Researcher: A valine on a short helical turn, amid proline-rich loops, marks this site on the gas vesicle protein GvpL/GvpF from Actinophytocola oryzae.

The target: MRPAMLDGLVEVHACLRFDEEEALVAAHDERLSGTRSTYDLVTWRRARSDALLAPVAAAARGQVLLPDRVPTEERRAFLLPHEDVASARAVITALTHLAGVETECTGPLPPVSFVPAPPI

The starting 65-residue minibinder: SKEKRETERVLNFLIENFPKVAEIAQLLLDILKENPGDEEVISELALKLAGKFASKEEIEAAIAQ

Backbone model:
């Protein structure tokens, strides 16, 4: 049985991997000169992923961060109507045409990341 | 593989013991069987689902048989 709130919805995973040299150069080019020594590449990858995945997020009913499997990646699960999966996958896949960006897209998947924990 | 067999044990444990998520667990199992390249993602989701409903000890017991 599936929670009714998830009827017709599926989960799609987007994994973006960034060229570390490009990320480091971008961090130094930002106008954070007094804070450059404390700049966090994790924060940079998250902000860039937010920007690149914005069209998917706009179509999604929800999103969650997934644990990194390797240090240079940003992974997310998107909760989407089943009928929107093909277009979301196309957007994610097209990001690989950007310099220094590699993508993986997995789905449709059962919406496990969005199943609420049962009450105690 | 060992990881695939462990994942199957977790999913079967969910199907047998938690009827409210048996459908979701079965869908994960079907995908695992049909898509060998997705084993890592399915294992991750199986453990995530099991963690919502069962204790760490119960999950470890299911993996061990």
């Amino acid at each position: 049985m599936r929670p009714a709130m998830l009827d017709g919805l599926v989960e799609v995973h987007a994994c973006l991997r960034f060229d570390e040299e490009e990320a480091l150069v971008a961090a130094h080019d930002e106008r954070l000169s007094g804070t450059r020594s404390t700049y966090d590449l994790v924060t940079w990858r998250r902000a860039r992923s937010d920007a690149l995945l914005a069209p998917v997020a706009a179509a999604a009913r929800g999103q969650v961060l997934l644990p990194d499997r390797v240090p240079t990646e940003e992974r997310r699960a998107f909760l989407l109507p089943h009928e929107d999966v093909a277009s979301a996958r196309a957007v994610i896949t097209a990001l690989t045409h950007l310099a220094g960006v590699e993508t993986e897209c997995t789905g449709p998947l059962p919406p496990v990341s969005f199943v609420p924990a049962p009450p105690i | 593989s060992k990881e695939k067999r462990e994942t199957e044990r977790v999913l079967n444990f969910l199907i047998e013991n938690f009827p409210k998520v048996a459908e979701i667990a079965q869908l994960l199992l079907d995908i695992l069987k049909e898509n060998p390249g997705d084993e890592e993602v399915i294992s991750e989701l199986a453990l995530k689902l099991a963690g919502k409903f069962a204790s760490k000890e119960e999950i470890e017991a299911a993996i061990a048989q």

How do they meet?

Modeller: That valine is target V112. Binder helices 2 and 3 cover it and neighbouring L109, P110 and V115, while helix 2 also reaches the target's M1 and R2. Every structure and binding outcome here is computed, not measured. Each mutant is compared with the reference, the best binder so far.

Researcher: Binder E40, in helix 3, grazes target R69. Would you keep E40K or drop it?

Modeller: Either way; predicted binding doesn't shift, so the reference stays. The lysine finds no steady partner, suggesting this charge matters little.

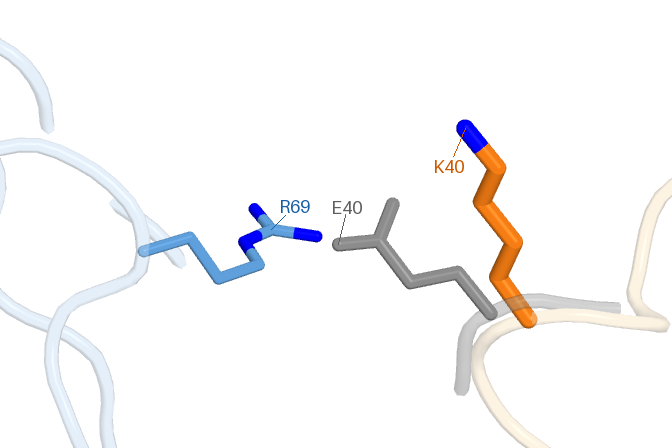
E40K near target R69, with the old side chain gray, the new one orange and target residues blue. Here and below, any dashes link polar atoms that lie close in one sampled model; the text follows the consensus of the predictions, so the two can differ.

Researcher: Loop residue K20 brushes target M1 and R2; K52, in helix 3, packs against target V115 and hydrogen-bonds to its backbone. With K20R+K52R, which way would binding move?

Modeller: Downward, by prediction, with no reliable pose. Arginine keeps the charge, but its broader tip may fit poorly. Either mutation could be responsible.

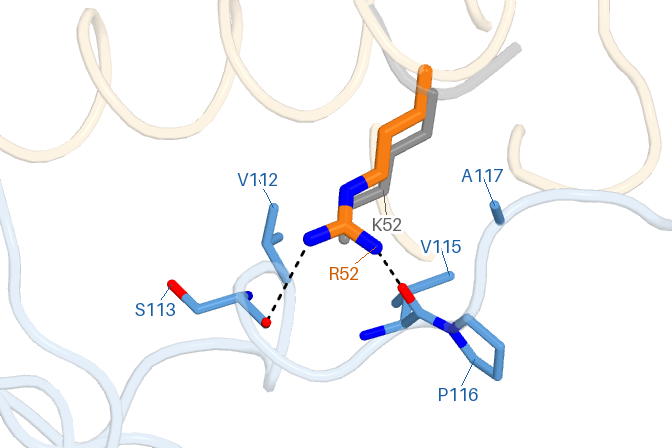
K52R beside target V112, S113 and V115.

Researcher: E23, in helix 2, rests against target M1. What is your verdict on E23D?

Modeller: Neutral; computed binding is flat. Aspartate still packs there, so the extra length seems unnecessary.

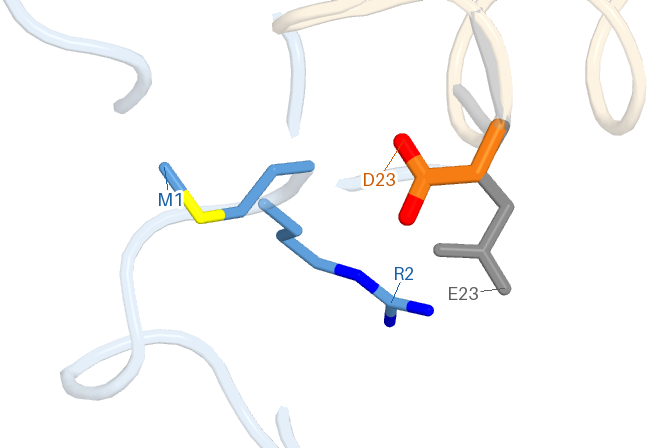
E23D with target M1 and R2.

Researcher: Loop residue P19 shares a backbone hydrogen bond with target M1, and L45, in helix 3, packs against target H13, L109 and V112. Does P19V+L45K enhance affinity?

Modeller: No, predicted affinity is greatly diminished, and placement becomes uncertain. Burying a charge on that largely nonpolar patch could be costly, as could loosening the loop.

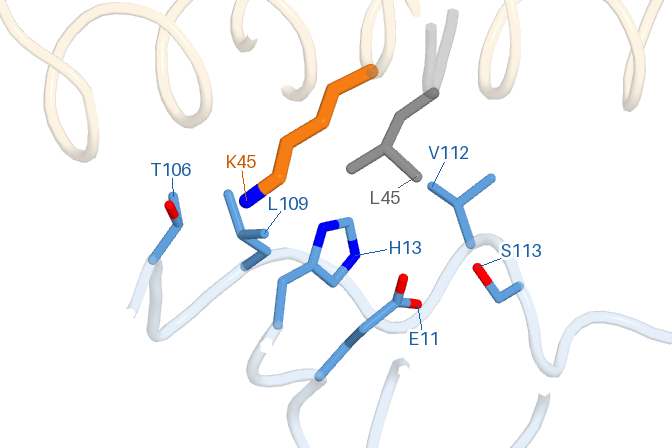
L45K overlaid on the reference pose, near target H13, L109 and V112.

Researcher: At that same leucine, is binding preserved, improved or reduced by L45M?

Modeller: Preserved, in the prediction, and the reference stands. Methionine, similarly sized and nonpolar, keeps the same partners, although binder V41 loses touch with target L109.

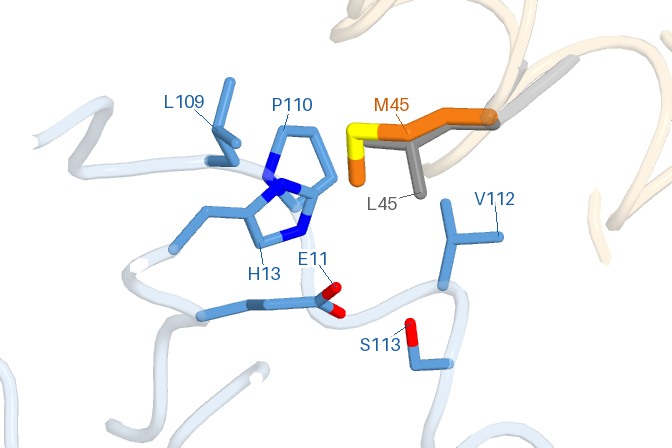
L45M facing target H13, L109 and V112.

Researcher: E23 contacts target M1, and V41, in helix 3, lies against target T106 and L109. Keep or drop E23R+V41F?

Modeller: Drop it; predicted binding suffers badly, without a dependable pose. Arginine might repel target R2, or the ring might crowd its neighbours.

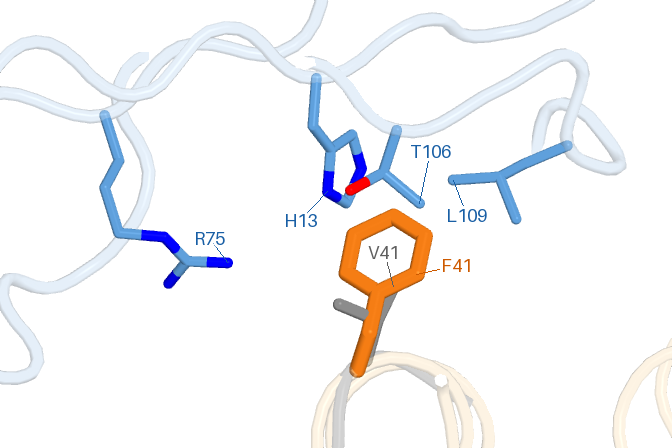
V41F overlaid on the reference pose, near target T106 and L109.

Researcher: A22, in helix 2, skims target M1. K48, in helix 3, packs against target V112 and S113 and hydrogen-bonds to the serine. Where would A22S+K48Y take binding?

Modeller: Sharply downward, the prediction says, with no convincing arrangement. Tyrosine may be too bulky, though serine could also weaken helix 2.

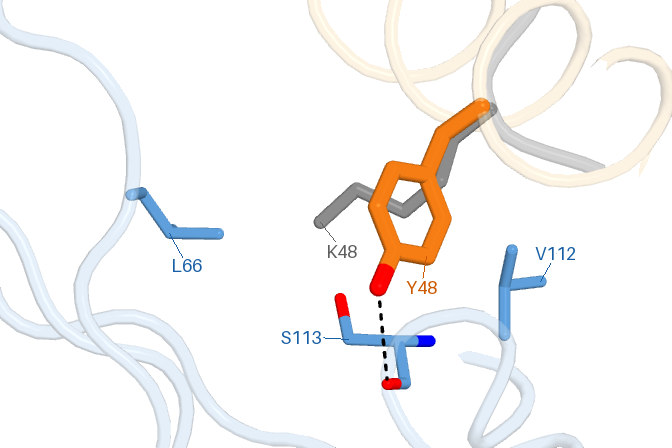
K48Y near target L66, V112 and S113.

Researcher: With P19 bonded to target M1 and K48 to target S113, how do you judge P19M+K48P?

Modeller: Very unfavourable; modelled binding falls and the pose is unresolved. Proline within helix 3 probably breaks its backbone hydrogen bonding, but losing the loop proline may contribute.

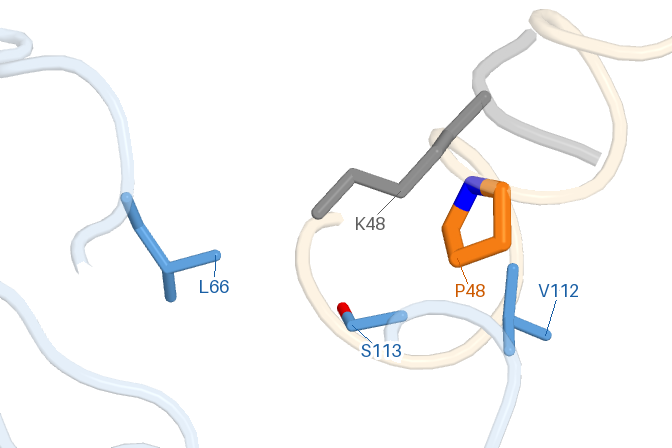
K48P overlaid on the reference pose, beside target V112 and S113.

Researcher: L28, in helix 2, covers target P110 and V112. Does L28P raise affinity?

Modeller: No, predicted affinity is far lower, with no trustworthy pose. Proline likely distorts the helix while removing leucine's hydrophobic contact.

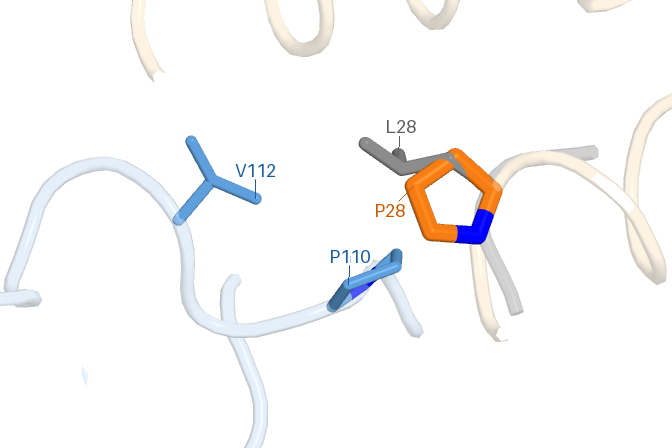
L28P with target P110 and V112.

Researcher: Back to K48, against target V112 and S113. Does K48E preserve, improve or reduce binding?

Modeller: Predicted binding improves greatly, making this the reference. Glutamate keeps the packing but loses the hydrogen bond. Elsewhere, binder E23 gains a backbone hydrogen bond with target M1 and packs against target R2. The binder may settle differently; the local contacts don't explain the gain.

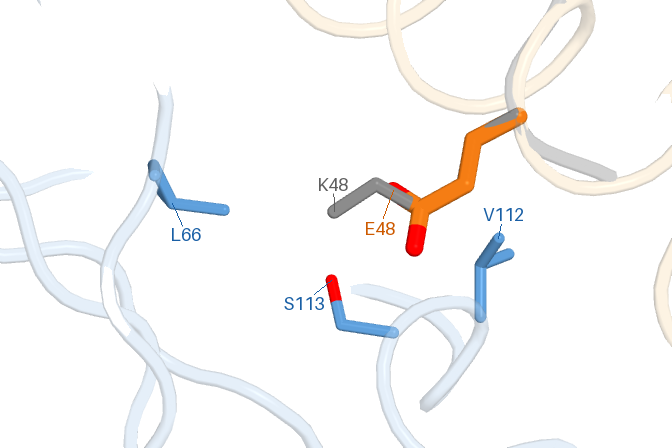
K48E beside target V112 and S113.

Researcher: L45 sits against target H13, L109 and V112. Would you keep L45F?

Modeller: Drop it; computed binding is much worse, and no clear pose emerges. Since leucine and methionine fit, the rigid ring probably exceeds the available space.

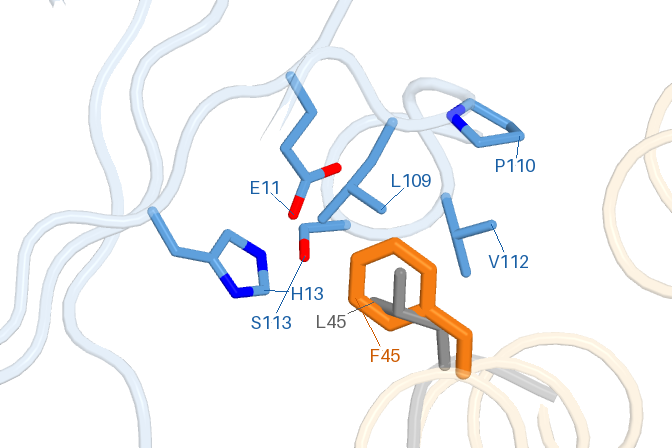
L45F near target H13, L109 and V112.

Researcher: Loop residue V21 lightly touches target M1 and V115, and L45 holds that same patch. Which way would V21I+L45M move binding?

Modeller: Upward, by prediction; both mutations join the reference. Each position keeps its partners, while binder K52 stops packing against target V115. The contacts offer no explanation. L45M alone was neutral on the starting design, but V21I is never isolated, so credit stays with the pair.

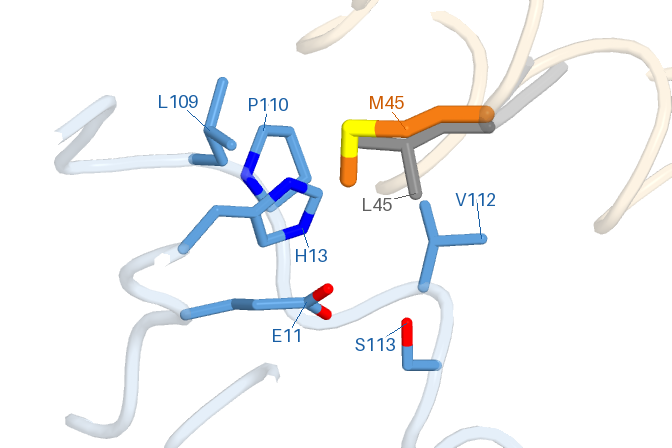
L45M with target H13, L109 and V112.

Researcher: L27, in helix 2, packs against target P110, and K52 now hydrogen-bonds to the backbone of target V112 and V115. Your verdict on L27T+K52F?

Modeller: Strongly unfavourable; predicted binding drops and the pose is doubtful. Phenylalanine cannot donate those side-chain hydrogen bonds, and threonine is short and less suited to helices. Either could matter.

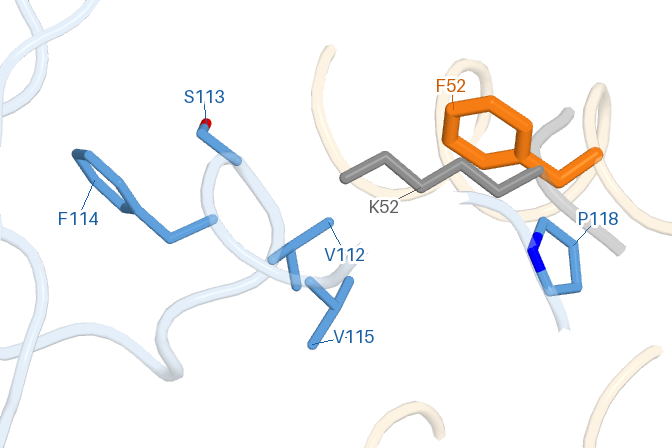
K52F near target V112, S113 and V115.

Researcher: Again starting from L27 against target P110, does L27E enhance affinity?

Modeller: Yes, predicted affinity is enhanced, and this becomes the reference. Glutamate still packs against the proline and adds a salt bridge to target R2. Its carbon stem apparently stands in for leucine while its tip meets the positive charge.

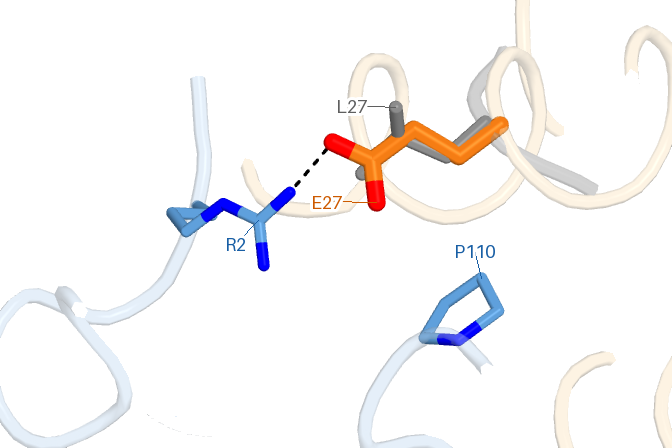
L27E with target R2 and P110.

Researcher: I31, in helix 2, also leans on target P110. Is binding preserved, improved or reduced with I31V?

Modeller: Preserved, as modelled; the reference is unchanged. Valine only grazes target L109 and P110, and binder L28 and E48 lose contact with target V112. Evidently there is some slack here.

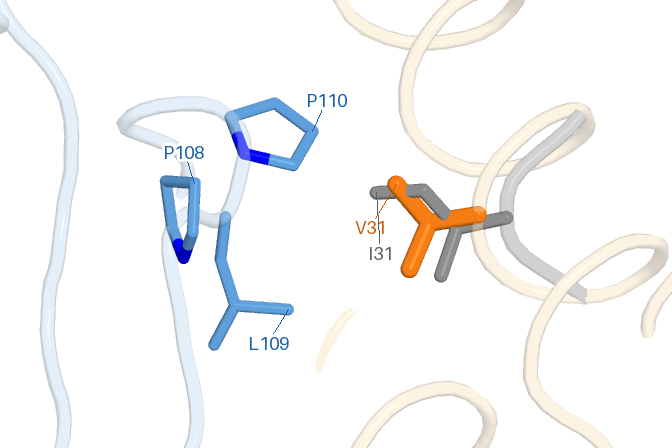
I31V near target L109 and P110.

Researcher: And I31F, replacing that same isoleucine on target P110: keep or drop?

Modeller: Either way; predicted binding holds level, so isoleucine stays. The ring packs against target L109 instead, and the same V112 contacts disappear. This position seems tolerant of size.

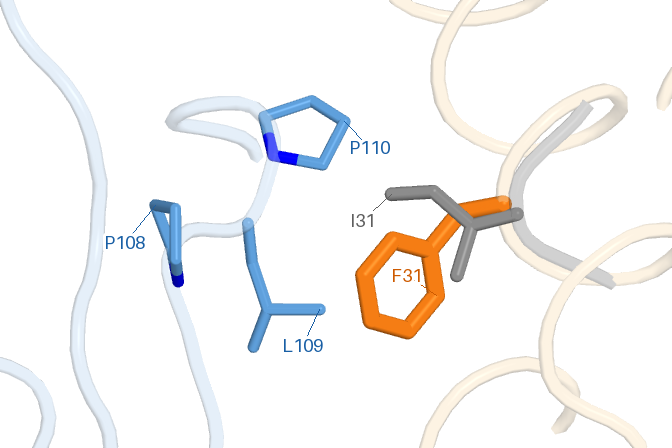
I31F near target L109 and P110.

Researcher: P19 now only brushes target M1. Where would P19A send binding?

Modeller: Far downward, in the prediction, leaving no credible pose. So faint a contact cannot explain that; proline probably shapes the loop leading into helix 2. Its loss might also account for the earlier P19V and P19M mutants, leaving their partner mutations' effects uncertain.

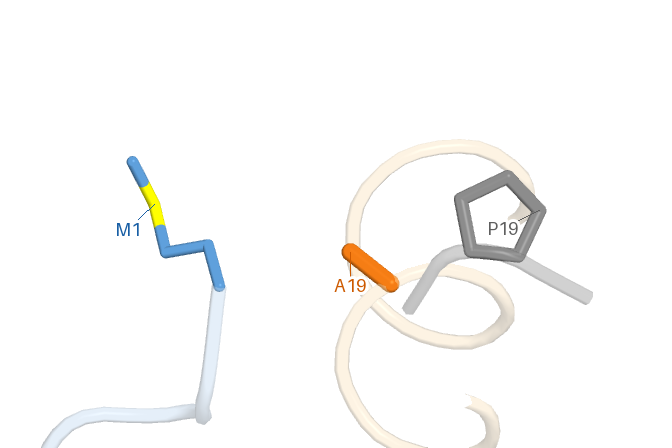
P19A beside target M1.

Researcher: E48 packs against target V112. What verdict does E48K get?

Modeller: Neutral; computed binding is flat, and glutamate stays. Lysine packs against target V112 and S113 and restores the serine hydrogen bond. The earlier benefit of K48E therefore seems to depend on the surrounding sequence, rather than a fixed need for negative charge.

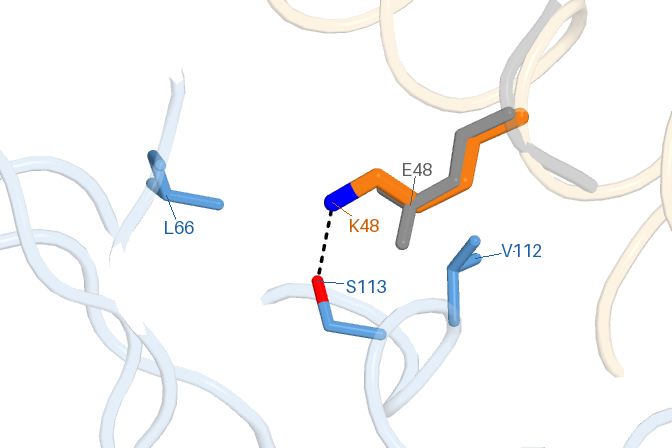
E48K beside target V112 and S113.

Researcher: Which design is best overall?

Modeller: The one carrying V21I+L27E+L45M+K48E. It is predicted to bind far better than the start, with a confidently modelled interface.

Its sequence: SKEKRETERVLNFLIENFPKIAEIAQELLDILKENPGDEEVISEMALELAGKFASKEEIEAAIAQ

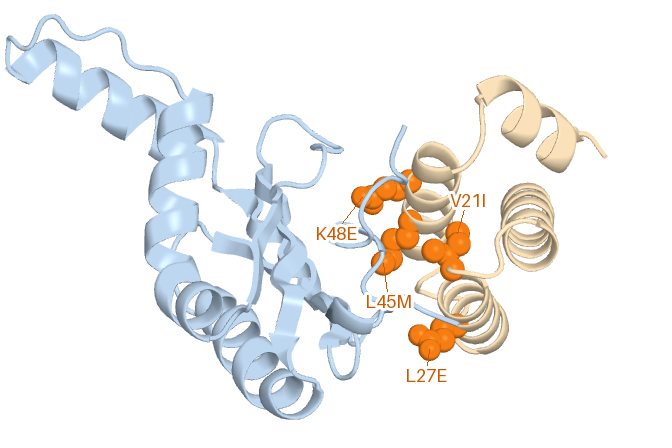
The final complex, with the target pale blue, the binder pale orange and side chains differing from the start as orange spheres.

Researcher: What does this target want from a binder?

Modeller: The predictions favour a hydrophobic centre: binder L28, I31, M45, L49 and F53 covering the target's stretch from L109 to P118. Position 45 suits leucine or methionine, while 31 accepts smaller or larger nonpolar side chains.

Around it, they favour binder E23 and E27 pairing with target R2, binder I24 packing against that arginine, and binder E44 pairing with target R75. Binder K52 supplies hydrogen bonds to the backbone of target V112, S113 and V115. Position 48 takes glutamate or lysine in the final setting.

They argue against replacing binder P19, putting proline into the contact helices, or placing phenylalanine at 45. Lysine at 45, aromatics at 41 or 48, and replacements for K52 also look risky, though those appear only in paired mutations.